# Side-chain preferences at a nanobody interface with a DUF4160 protein

The target, a DUF4160 domain-containing protein: MPKIFEYLGIVIFFYSNEHEPIHVHAKKGEFQSKAEFGIRNGEITEIKIKNISGASPLKGKELKNFEIFLEKYAEKIVEKWVNYFVYHKDVEFEKITKKLK

The starting binder, a nanobody: EVQLVESGGGLVQAGGSLRLSCAASGFTISNYRLYWYRQAPGKEREWVAAIFSVRLTLYADSVKGRFTISRDNSKNTVYLQMNSLKPEDTAVYYCNVWLPGEYDDDEDYWGQGTQVTVSS

Co-folded model of the target and the binder:
């Protein structure tokens, strides 16, 4: 389960499941959420933030930060997902230290 | 001055639909992230949906494809189409914008809210 990004203490990683929509997990401390990507005509148009059974979801400021991260990095997340799960390539971990606007 | 004014709330039977509107003034909505939140009595305010670009929309798990956020830039207005309403959707619904400043951190602006009541 590779880590692919970290942003403001939120760890972004893949969980292995080829039968689900393209998705990514986000964890900070005890809190964890999943983002599922809706793609139409090659574009990311919708993101569903999902709860994970047995974990408290991201909320408040942490959820807002995760949502902004998704806006800026959704295309890179999908690219890393395809490289990892479809092409079986290694994916780079990137730490984002600057607050995204 | 920045203002957000929600409308379109009301009383509706379970399974029904409502369309909420948020009229914005003092800024142009096309350049900013826009949010819908809700707060039921005795509960914390919770995020419902966001629209971040012309086509990028985000939704909370609790709405499960029943709600659609949209905007009309020519009317400077954000919408929340609410279908298949359930009693647990009963809340005051708030429109929110987060205006990031280069010098100051972010400033949150909220409307006064519109009540949605879903009867069983």
């Amino acid at each position: 389960m590779p880590k692919i990004f970290e942003y403001l203490g939120i760890v972004i990683f893949f969980y292995s499941n080829e039968h689900e929509p393209i998705h990514v997990h986000a964890k900070k401390g005890e809190f964890q959420s999943k983002a599922e990507f809706g793609i139409r005509n090659g574009e990311i148009t919708e993101i569903k933030i999902k709860n994970i059974s047995g974990a408290s979801p991201l909320k408040g400021k942490e959820l807002k930060n995760f949502e902004i991260f998704l806006e800026k990095y959704a295309e890179k997340i999908v690219e890393k997902w395809v490289n990892y799960f479809v092409y079986h390539k290694d994916v780079e971990f990137e730490k984002i230290t600057k607050k995204l606007k | 001055e920045v203002q957000l004014v929600e409308s379109g709330g009301g009383l509706v039977q379970a399974g029904g639909s409502l369309r909420l509107s948020c009229a914005a003034s003092g800024f142009t909505i096309s350049n900013y992230r826009l949010y819908w939140y809700r707060q039921a009595p005795g509960k914390e305010r919770e995020w419902v949906a966001a629209i971040f670009s012309v086509r990028l929309t985000l939704y909370a798990d609790s709405v499960k494809g029943r709600f659609t956020i949209s905007r009309d830039n020519s009317k400077n207005t954000v919408y929340l189409q609410m279908n298949s309403l359930k009693p647990e959707d009963t809340a005051v619904y708030y429109c929110n914008v987060w205006l990031p400043g280069e010098y100051d951190d972010d400033e949150d602006y909220w409307g006064q809210g519109t009540q949605v009541t879903v009867s069983s």

The site comprises a target strand (Glu43 to Lys50), a helix (Lys61 to Lys72) and nearby loops, including a tail ending at Lys101. The binder's CDR2 pairs with the strand, while side chains from all three CDRs and the framework meet the helix. All structures and binding effects here are computed from models, not measured.

Numbering is sequential along each chain, without an antibody scheme. Substituted residues belong to the binder, and their contact partners to the target. Each design is compared with the working design, the best so far, which is retained unless a replacement is stated.

## CDR2 and CDR3 around the target helix

Leu58His alters a CDR2 leucine that rests against target Ile47 and Glu67. Predicted affinity is much lower. The binder shifts, His58 meets Ile49 and Leu63, and binder Arg33 loses its salt bridge to Glu71. A polar ring probably suits this largely hydrophobic spot poorly.

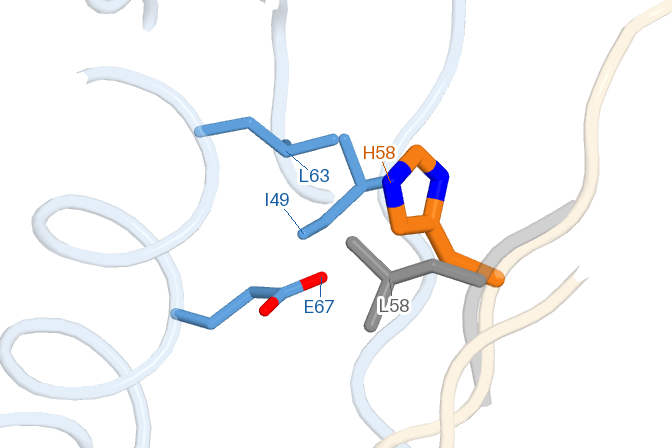
Leu58His near Ile49, Leu63 and Glu67, with the old binder laid onto the new pose, the old side chain gray, the new one orange and target residues blue. Each close-up shows one of several predicted models, with close polar atoms joined by dashes; the description keeps to bonds found in a majority of the models.

Leu56Asn replaces a CDR2 side chain lying against target Glu46, Ile47 and Glu71. The substitution is expected to hurt badly. The model finds no reliable pose, suggesting that an amide cannot replace leucine's nonpolar packing between strand and helix.

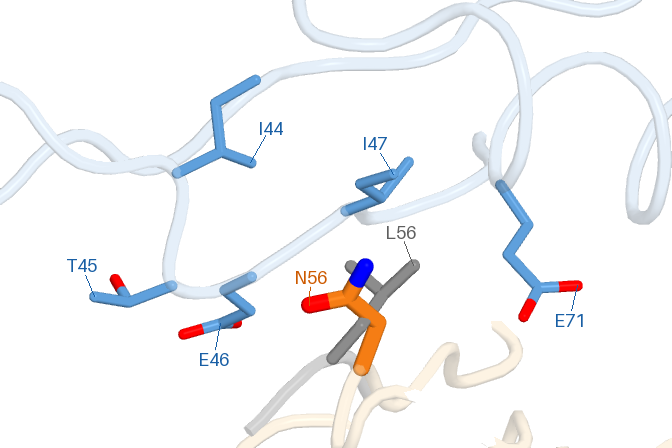
Leu56Asn with target Ile44 through Ile47 and Glu71.

In CDR3, Trp98Ile removes a large ring that contacts target Lys64 and Ile68. It comes out ahead in the prediction and becomes the working design. Ile98 keeps only the Lys64 contact, so the contacts do not explain the gain, though a smaller residue may fit more easily.

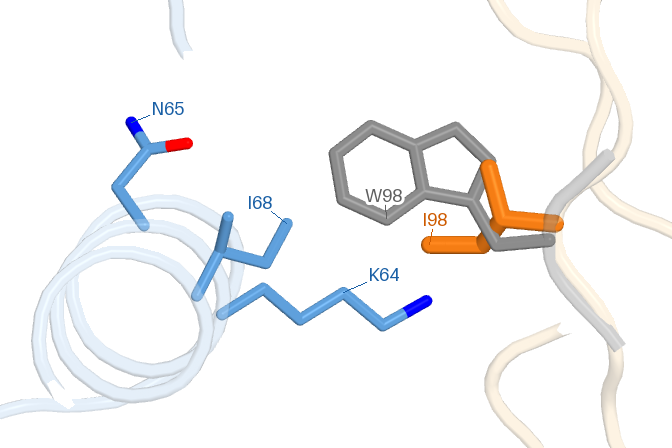
Trp98Ile beside target Lys64, Asn65 and Ile68.

Pro100Val changes a CDR3 residue with no consistent target partner. Predicted affinity is essentially unchanged. Valine reaches Lys101, but this contact apparently adds little.

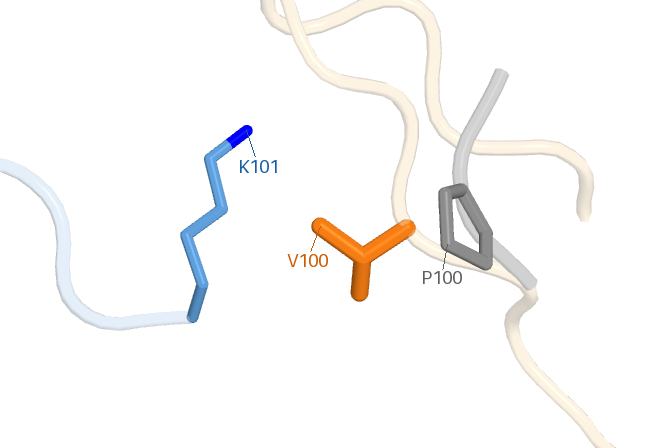
Pro100Val beside target Lys101.

The next design combines Pro100Val with Phe52Met, at a CDR2 ring lying against target Glu67 and Glu71. The pair outperforms in silico, and both substitutions enter the working design. Met52 keeps the same partners, while binder Trp47 gains a hydrogen bond to Glu67 and binder Ser53 bonds to Glu71. Since Val100 alone was neutral, flexible methionine probably helps its neighbours settle, although a joint effect remains possible.

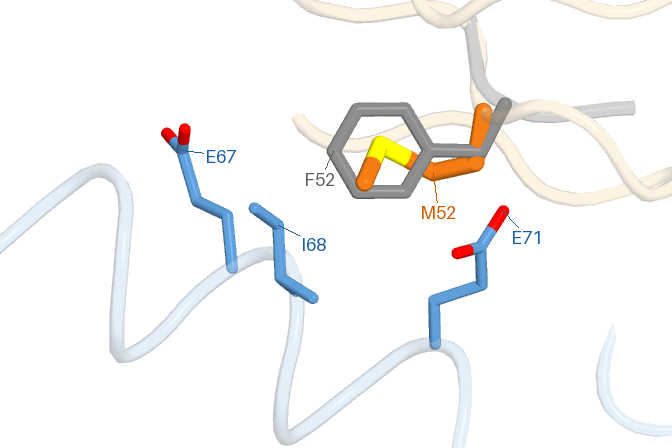
Phe52Met with target Glu67, Ile68 and Glu71.

Leu58Phe enlarges a side chain that now contacts only target Glu67. The result is a predicted loss. Phe58 adds Ile47, Ile49 and Leu70, but binder Trp47 and Met52 lose their hydrogen bond and packing, respectively, with Glu67. The ring may crowd them.

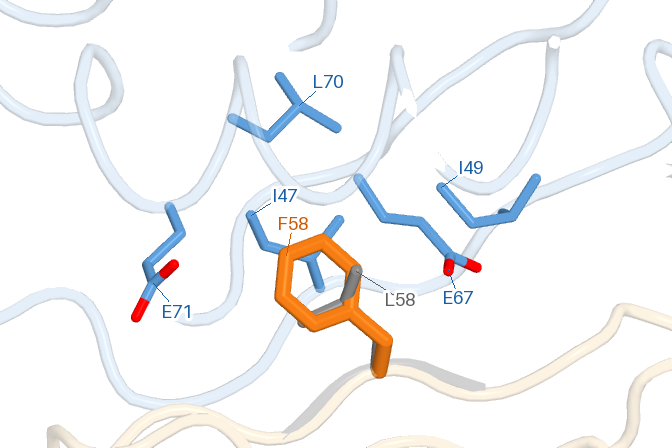
Leu58Phe among target Ile47, Ile49, Glu67, Leu70 and Glu71.

Tyr35Asn, Ser53Pro and Ile98Leu arrive together. Tyr35, in CDR1, and Ile98 both rest on target Lys64, while Ser53 hydrogen-bonds to Glu71. This design falls far behind in the prediction. No dependable pose emerges, and the comparison cannot show which substitution is responsible.

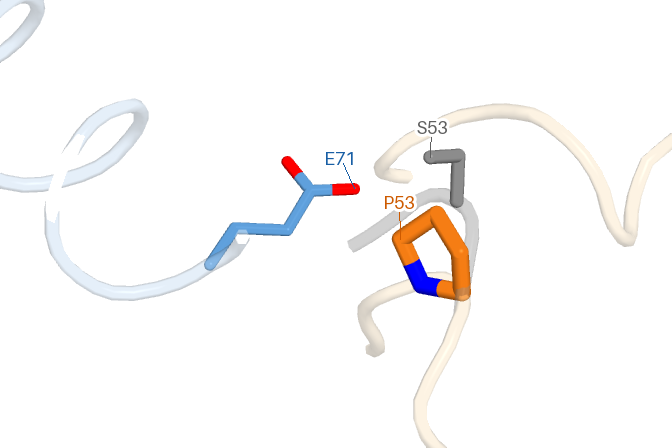
Ser53Pro beside target Glu71.

Leu58Val shortens the side chain that meets target Glu67. A large predicted loss follows. Valine still touches Glu67, but the binder loses the Trp47 hydrogen bond to it and the salt bridge from framework Glu44 to target Lys59. With histidine and phenylalanine also disfavored, this position seems to need leucine's shape as well as its hydrophobicity.

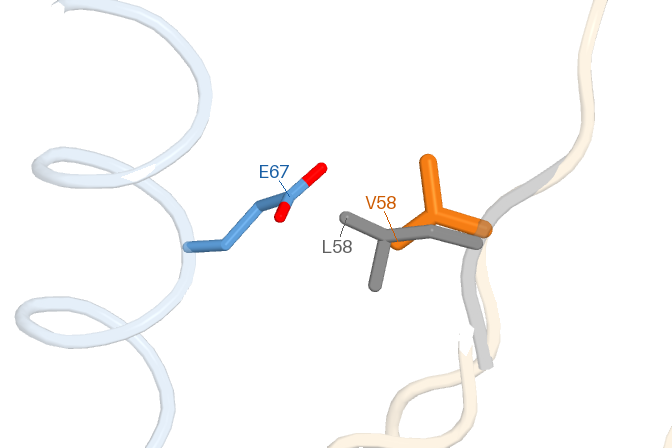
Leu58Val near target Glu67, with the old binder laid onto the new pose.

Leu56Phe puts a ring where leucine now spans target Ile44 through Ile47 and Glu71. It underperforms in silico. Phe56 keeps Ile47 and Glu71 but trades the other strand residues for Leu70 and Ala74. Packing along the strand may be worth more than this reach toward the helix.

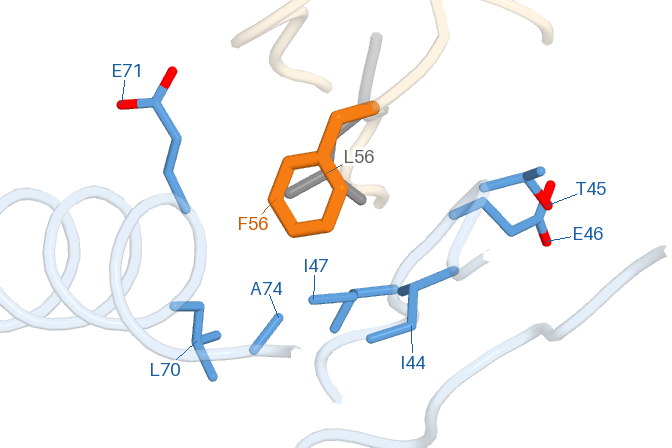
Leu56Phe with target Ile44 through Ile47, Leu70, Glu71 and Ala74.

## The target's tail, helix and strand edge

Ser53Pro and Ile98Leu return, now with Glu102Asp in CDR3. Ser53 bonds to target Glu71, Ile98 rests on Lys64, and Glu102 only grazes Lys101. Predicted affinity is higher, and all three are carried into the working design.

Pro53 and Leu98 make only light contact, but Asp102 forms a salt bridge with Lys101, and the backbone of binder Gly101 bonds to Lys99. A firmer hold on the basic tail is a plausible cause, though no substitution is isolated. The result also casts suspicion on Tyr35Asn in the earlier triple substitution.

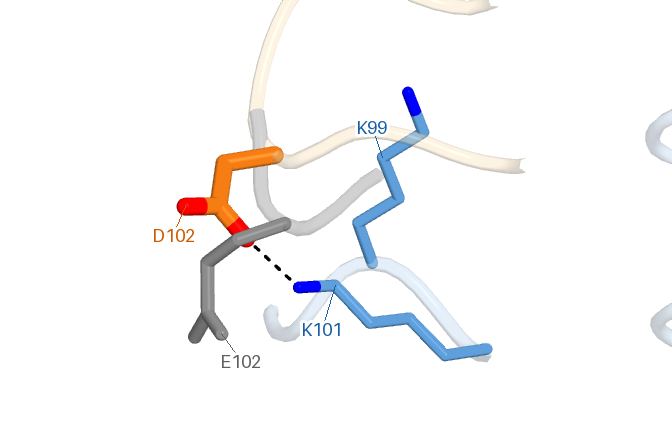
Glu102Asp with target Lys99 and Lys101.

Val54Lys, Leu56Gly and Asp108Glu change a light contact with target Glu71, the leucine bridging strand and helix, and a salt bridge to Lys64, respectively. Together they are expected to hurt greatly. Lys54 and Glu108 preserve the old contacts, but Gly56 has no steady partner, and binder Thr57 and Tyr59 lose backbone bonds to Thr45 and Ile47. Loosened strand pairing may be the cause.

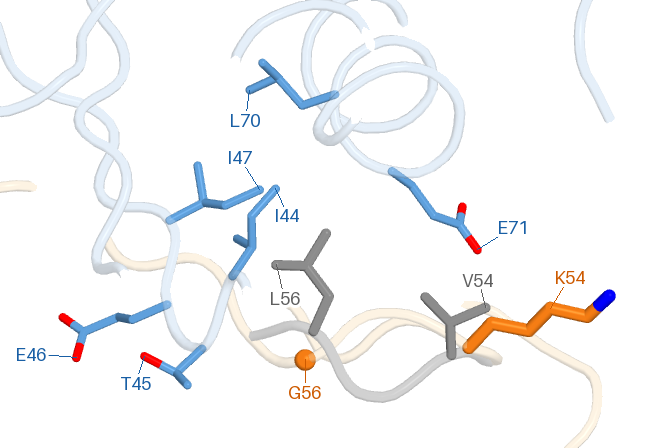
Leu56Gly and Val54Lys with target Ile44 through Ile47, Leu70 and Glu71.

Another design joins Leu56Gly to Arg33Glu and Tyr103Asp. In CDR1, Arg33 packs against target Ile68, pairs with Glu71 and bonds to the Lys101 backbone, while Tyr103's backbone bonds to Lys99. Predicted affinity is far lower, and no credible pose is found. Glu33 could repel Glu71, but its effect cannot be separated from the others.

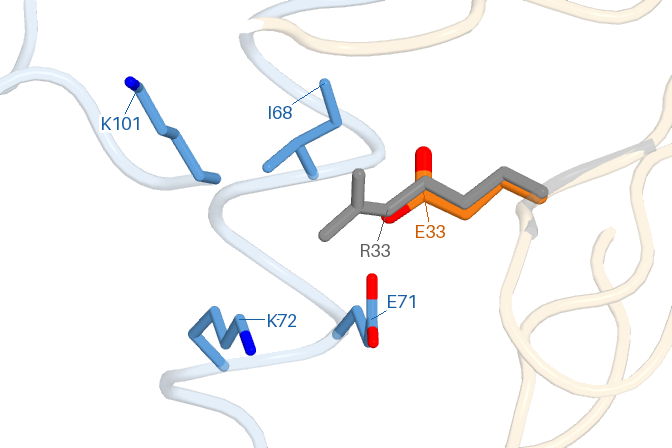
Arg33Glu with target Ile68, Glu71, Lys72 and Lys101, the variant laid onto the earlier design's pose.

Pro53Gly, Thr57Ile and Val100Ile alter a residue brushing target Glu71, one paired with Thr45 and Ile47, and one touching Lys99 and Lys101. The combination comes out behind in the prediction. Ile57 keeps the backbone pairing but lacks the hydroxyl that bonded to Thr45, Ile100 retains only Lys101, and Gly53 still brushes Glu71. The lost contacts or glycine's flexibility could each contribute.

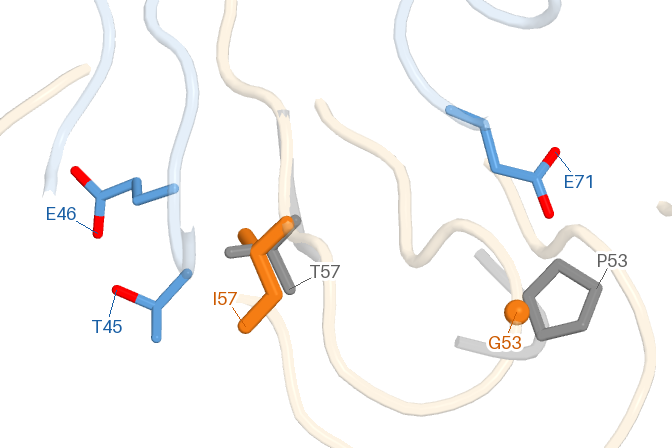
Thr57Ile and Pro53Gly with target Thr45, Glu46 and Glu71.

Arg33Met, made alone, replaces the arginine that contacts target Ile68, Glu71 and Lys101 and lies near the like-charged Lys72. The predicted loss is large. Methionine packs against Glu67 and Ile68 but supplies neither the salt bridge nor the hydrogen bond, which apparently outweigh any repulsion from Lys72.

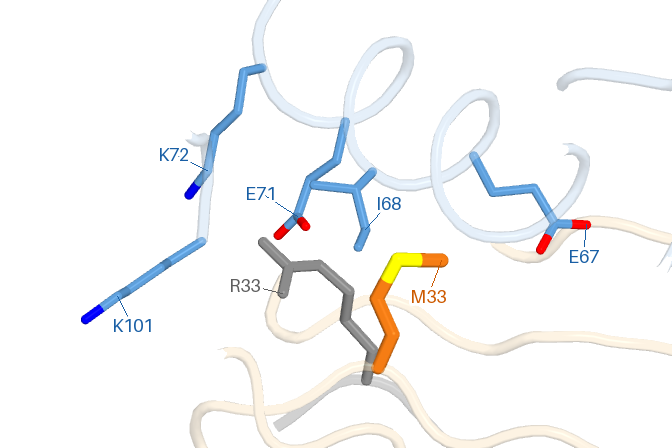
Arg33Met among target Glu67, Ile68, Glu71, Lys72 and Lys101.

Arg55Ile is paired with Leu56Gly in CDR2, where the arginine skims target Glu43 through Thr45 and the leucine spans strand and helix. The design underperforms severely in silico. Ile55 takes up contacts with Ile47, Leu70 and Glu71, yet Gly56 holds none and binder Thr57 loses its backbone pairing with Thr45. A neighbouring hydrophobic residue apparently cannot stand in for the leucine.

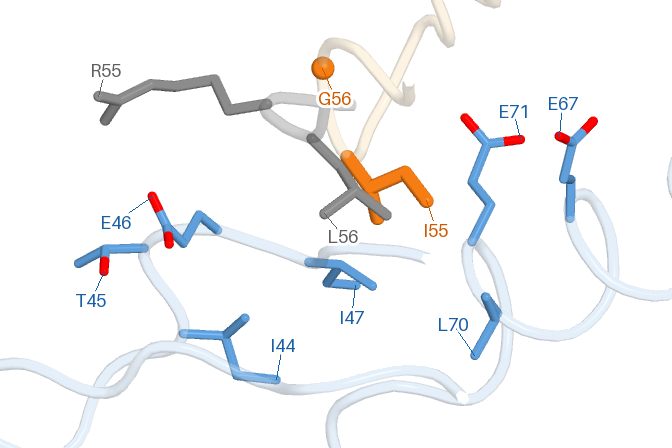
Leu56Gly and Arg55Ile with target Ile44 through Ile47, Glu67, Leu70 and Glu71.

## CDR3 contacts and the CDR2 strand

Asn96Ser shortens a CDR3 residue that hydrogen-bonds to target Lys64. The prediction stays about level. Serine has no regular partner, but binder Asp104 gains a salt bridge to Lys61, so the old bond seems dispensable or compensated.

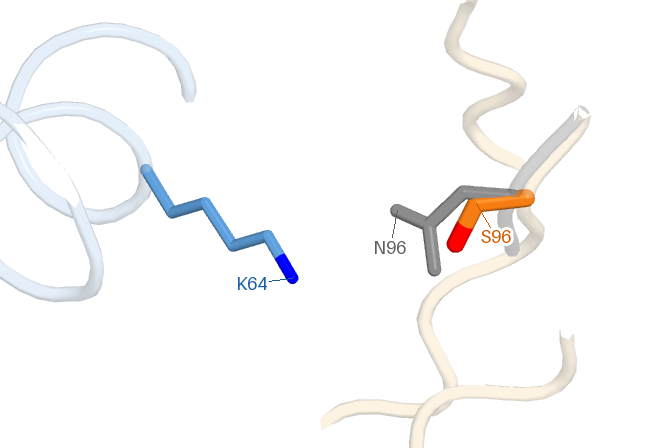
Asn96Ser near target Lys64.

Pro53Thr, Gly101Ser and Asp106Phe replace a glancing contact with target Glu71, a backbone bond to Lys99 and a salt bridge to that same lysine. Predicted affinity hardly moves. Thr53 bonds to Glu71, Phe106 packs against Ile68, Lys99 and Lys101, and binder Asp105 takes over the Lys99 salt bridge. These gains may offset the loss of position 101's bond and Asp102's salt bridge.

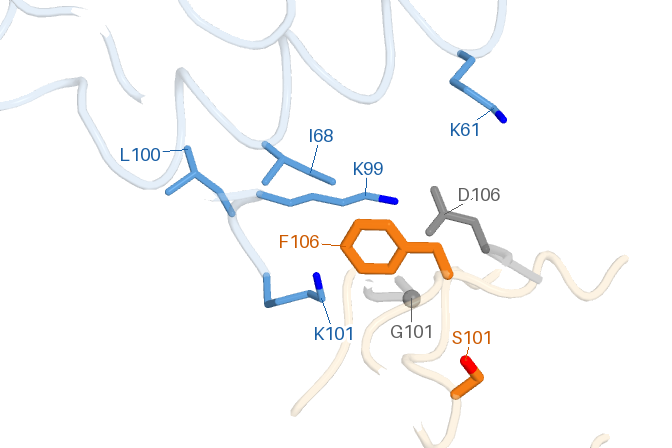
Asp106Phe and Gly101Ser with target Lys61, Ile68, Lys99, Leu100 and Lys101.

Tyr35His and Tyr59Phe change two tyrosines, the first resting on target Lys64, the second touching Glu46 and pairing with the backbone of Ile47 and Ile49. The pair is expected to hurt. Both positions keep their contacts and His35 adds a hydrogen bond to Glu67, although binder Met52 loses its packing there. The contacts offer no clear explanation.

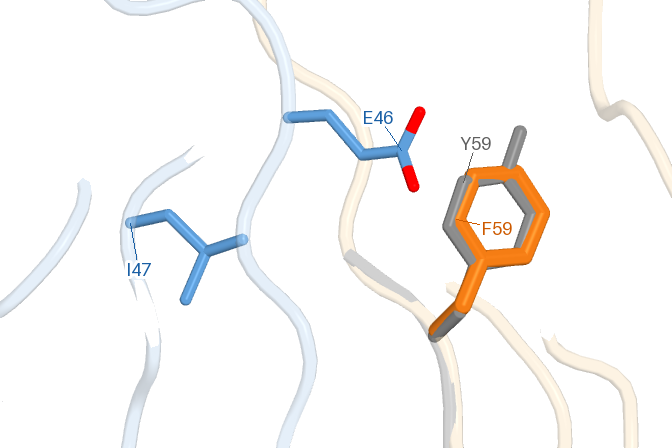
Tyr59Phe with target Glu46 and Ile47.

Leu56Gly on its own removes the side chain covering target Ile44 through Ile47 and Glu71. Predicted affinity drops sharply. Glycine makes no lasting contact, and binder Thr57 again loses its backbone pairing with Thr45, suggesting that the leucine holds the strands together. This substitution could account for the large predicted losses of the combinations containing it, leaving their other substitutions unjudged.

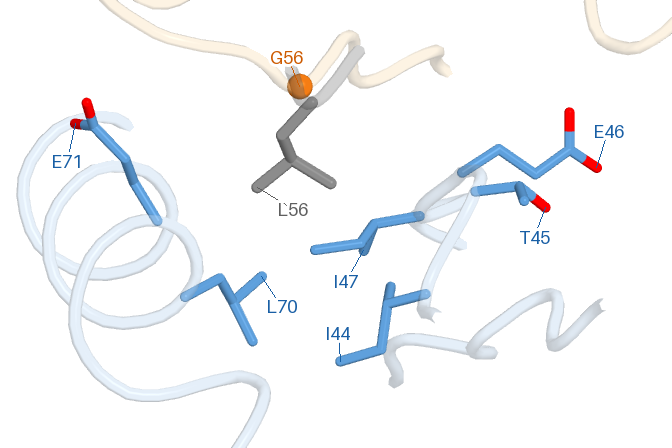
Leu56Gly with target Ile44 through Ile47, Leu70 and Glu71.

## What the target favors

The best design overall carries Phe52Met, Ser53Pro, Trp98Leu, Pro100Val and Glu102Asp. It comes out far ahead of the start in the prediction, with a confidently modelled interface.

Its sequence: EVQLVESGGGLVQAGGSLRLSCAASGFTISNYRLYWYRQAPGKEREWVAAIMPVRLTLYADSVKGRFTISRDNSKNTVYLQMNSLKPEDTAVYYCNVLLVGDYDDDEDYWGQGTQVTVSS

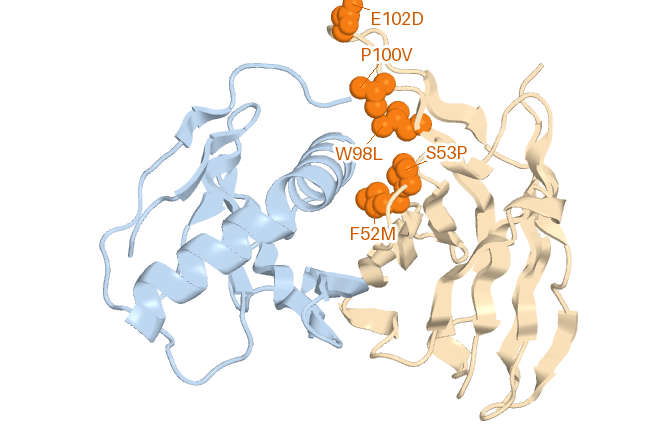
The final complex, with the target pale blue, the binder pale orange and side chains that differ from the start as orange spheres.

Along the target strand, the predictions favor backbone pairing through binder Thr57 and Tyr59, supported by leucines at 56 and 58 around target Ile47. Against the helix, they favor binder Arg33 for its salt bridge to Glu71, an aliphatic residue at 98 and probably methionine at 52. Binder Tyr35 and Asp108 meet Lys64 and framework Trp47 meets Glu67, though none was varied alone.

At the lysine-rich tail, the best design uses CDR3 backbone bonds and the acidic Asp102 and Asp106, but another arrangement fares similarly in the prediction, and position 96 tolerates serine. The changes to avoid, according to the predictions, are removing the positive charge at 33, making either 56 or 58 smaller, polar or aromatic, and probably replacing Tyr35 with a smaller polar residue.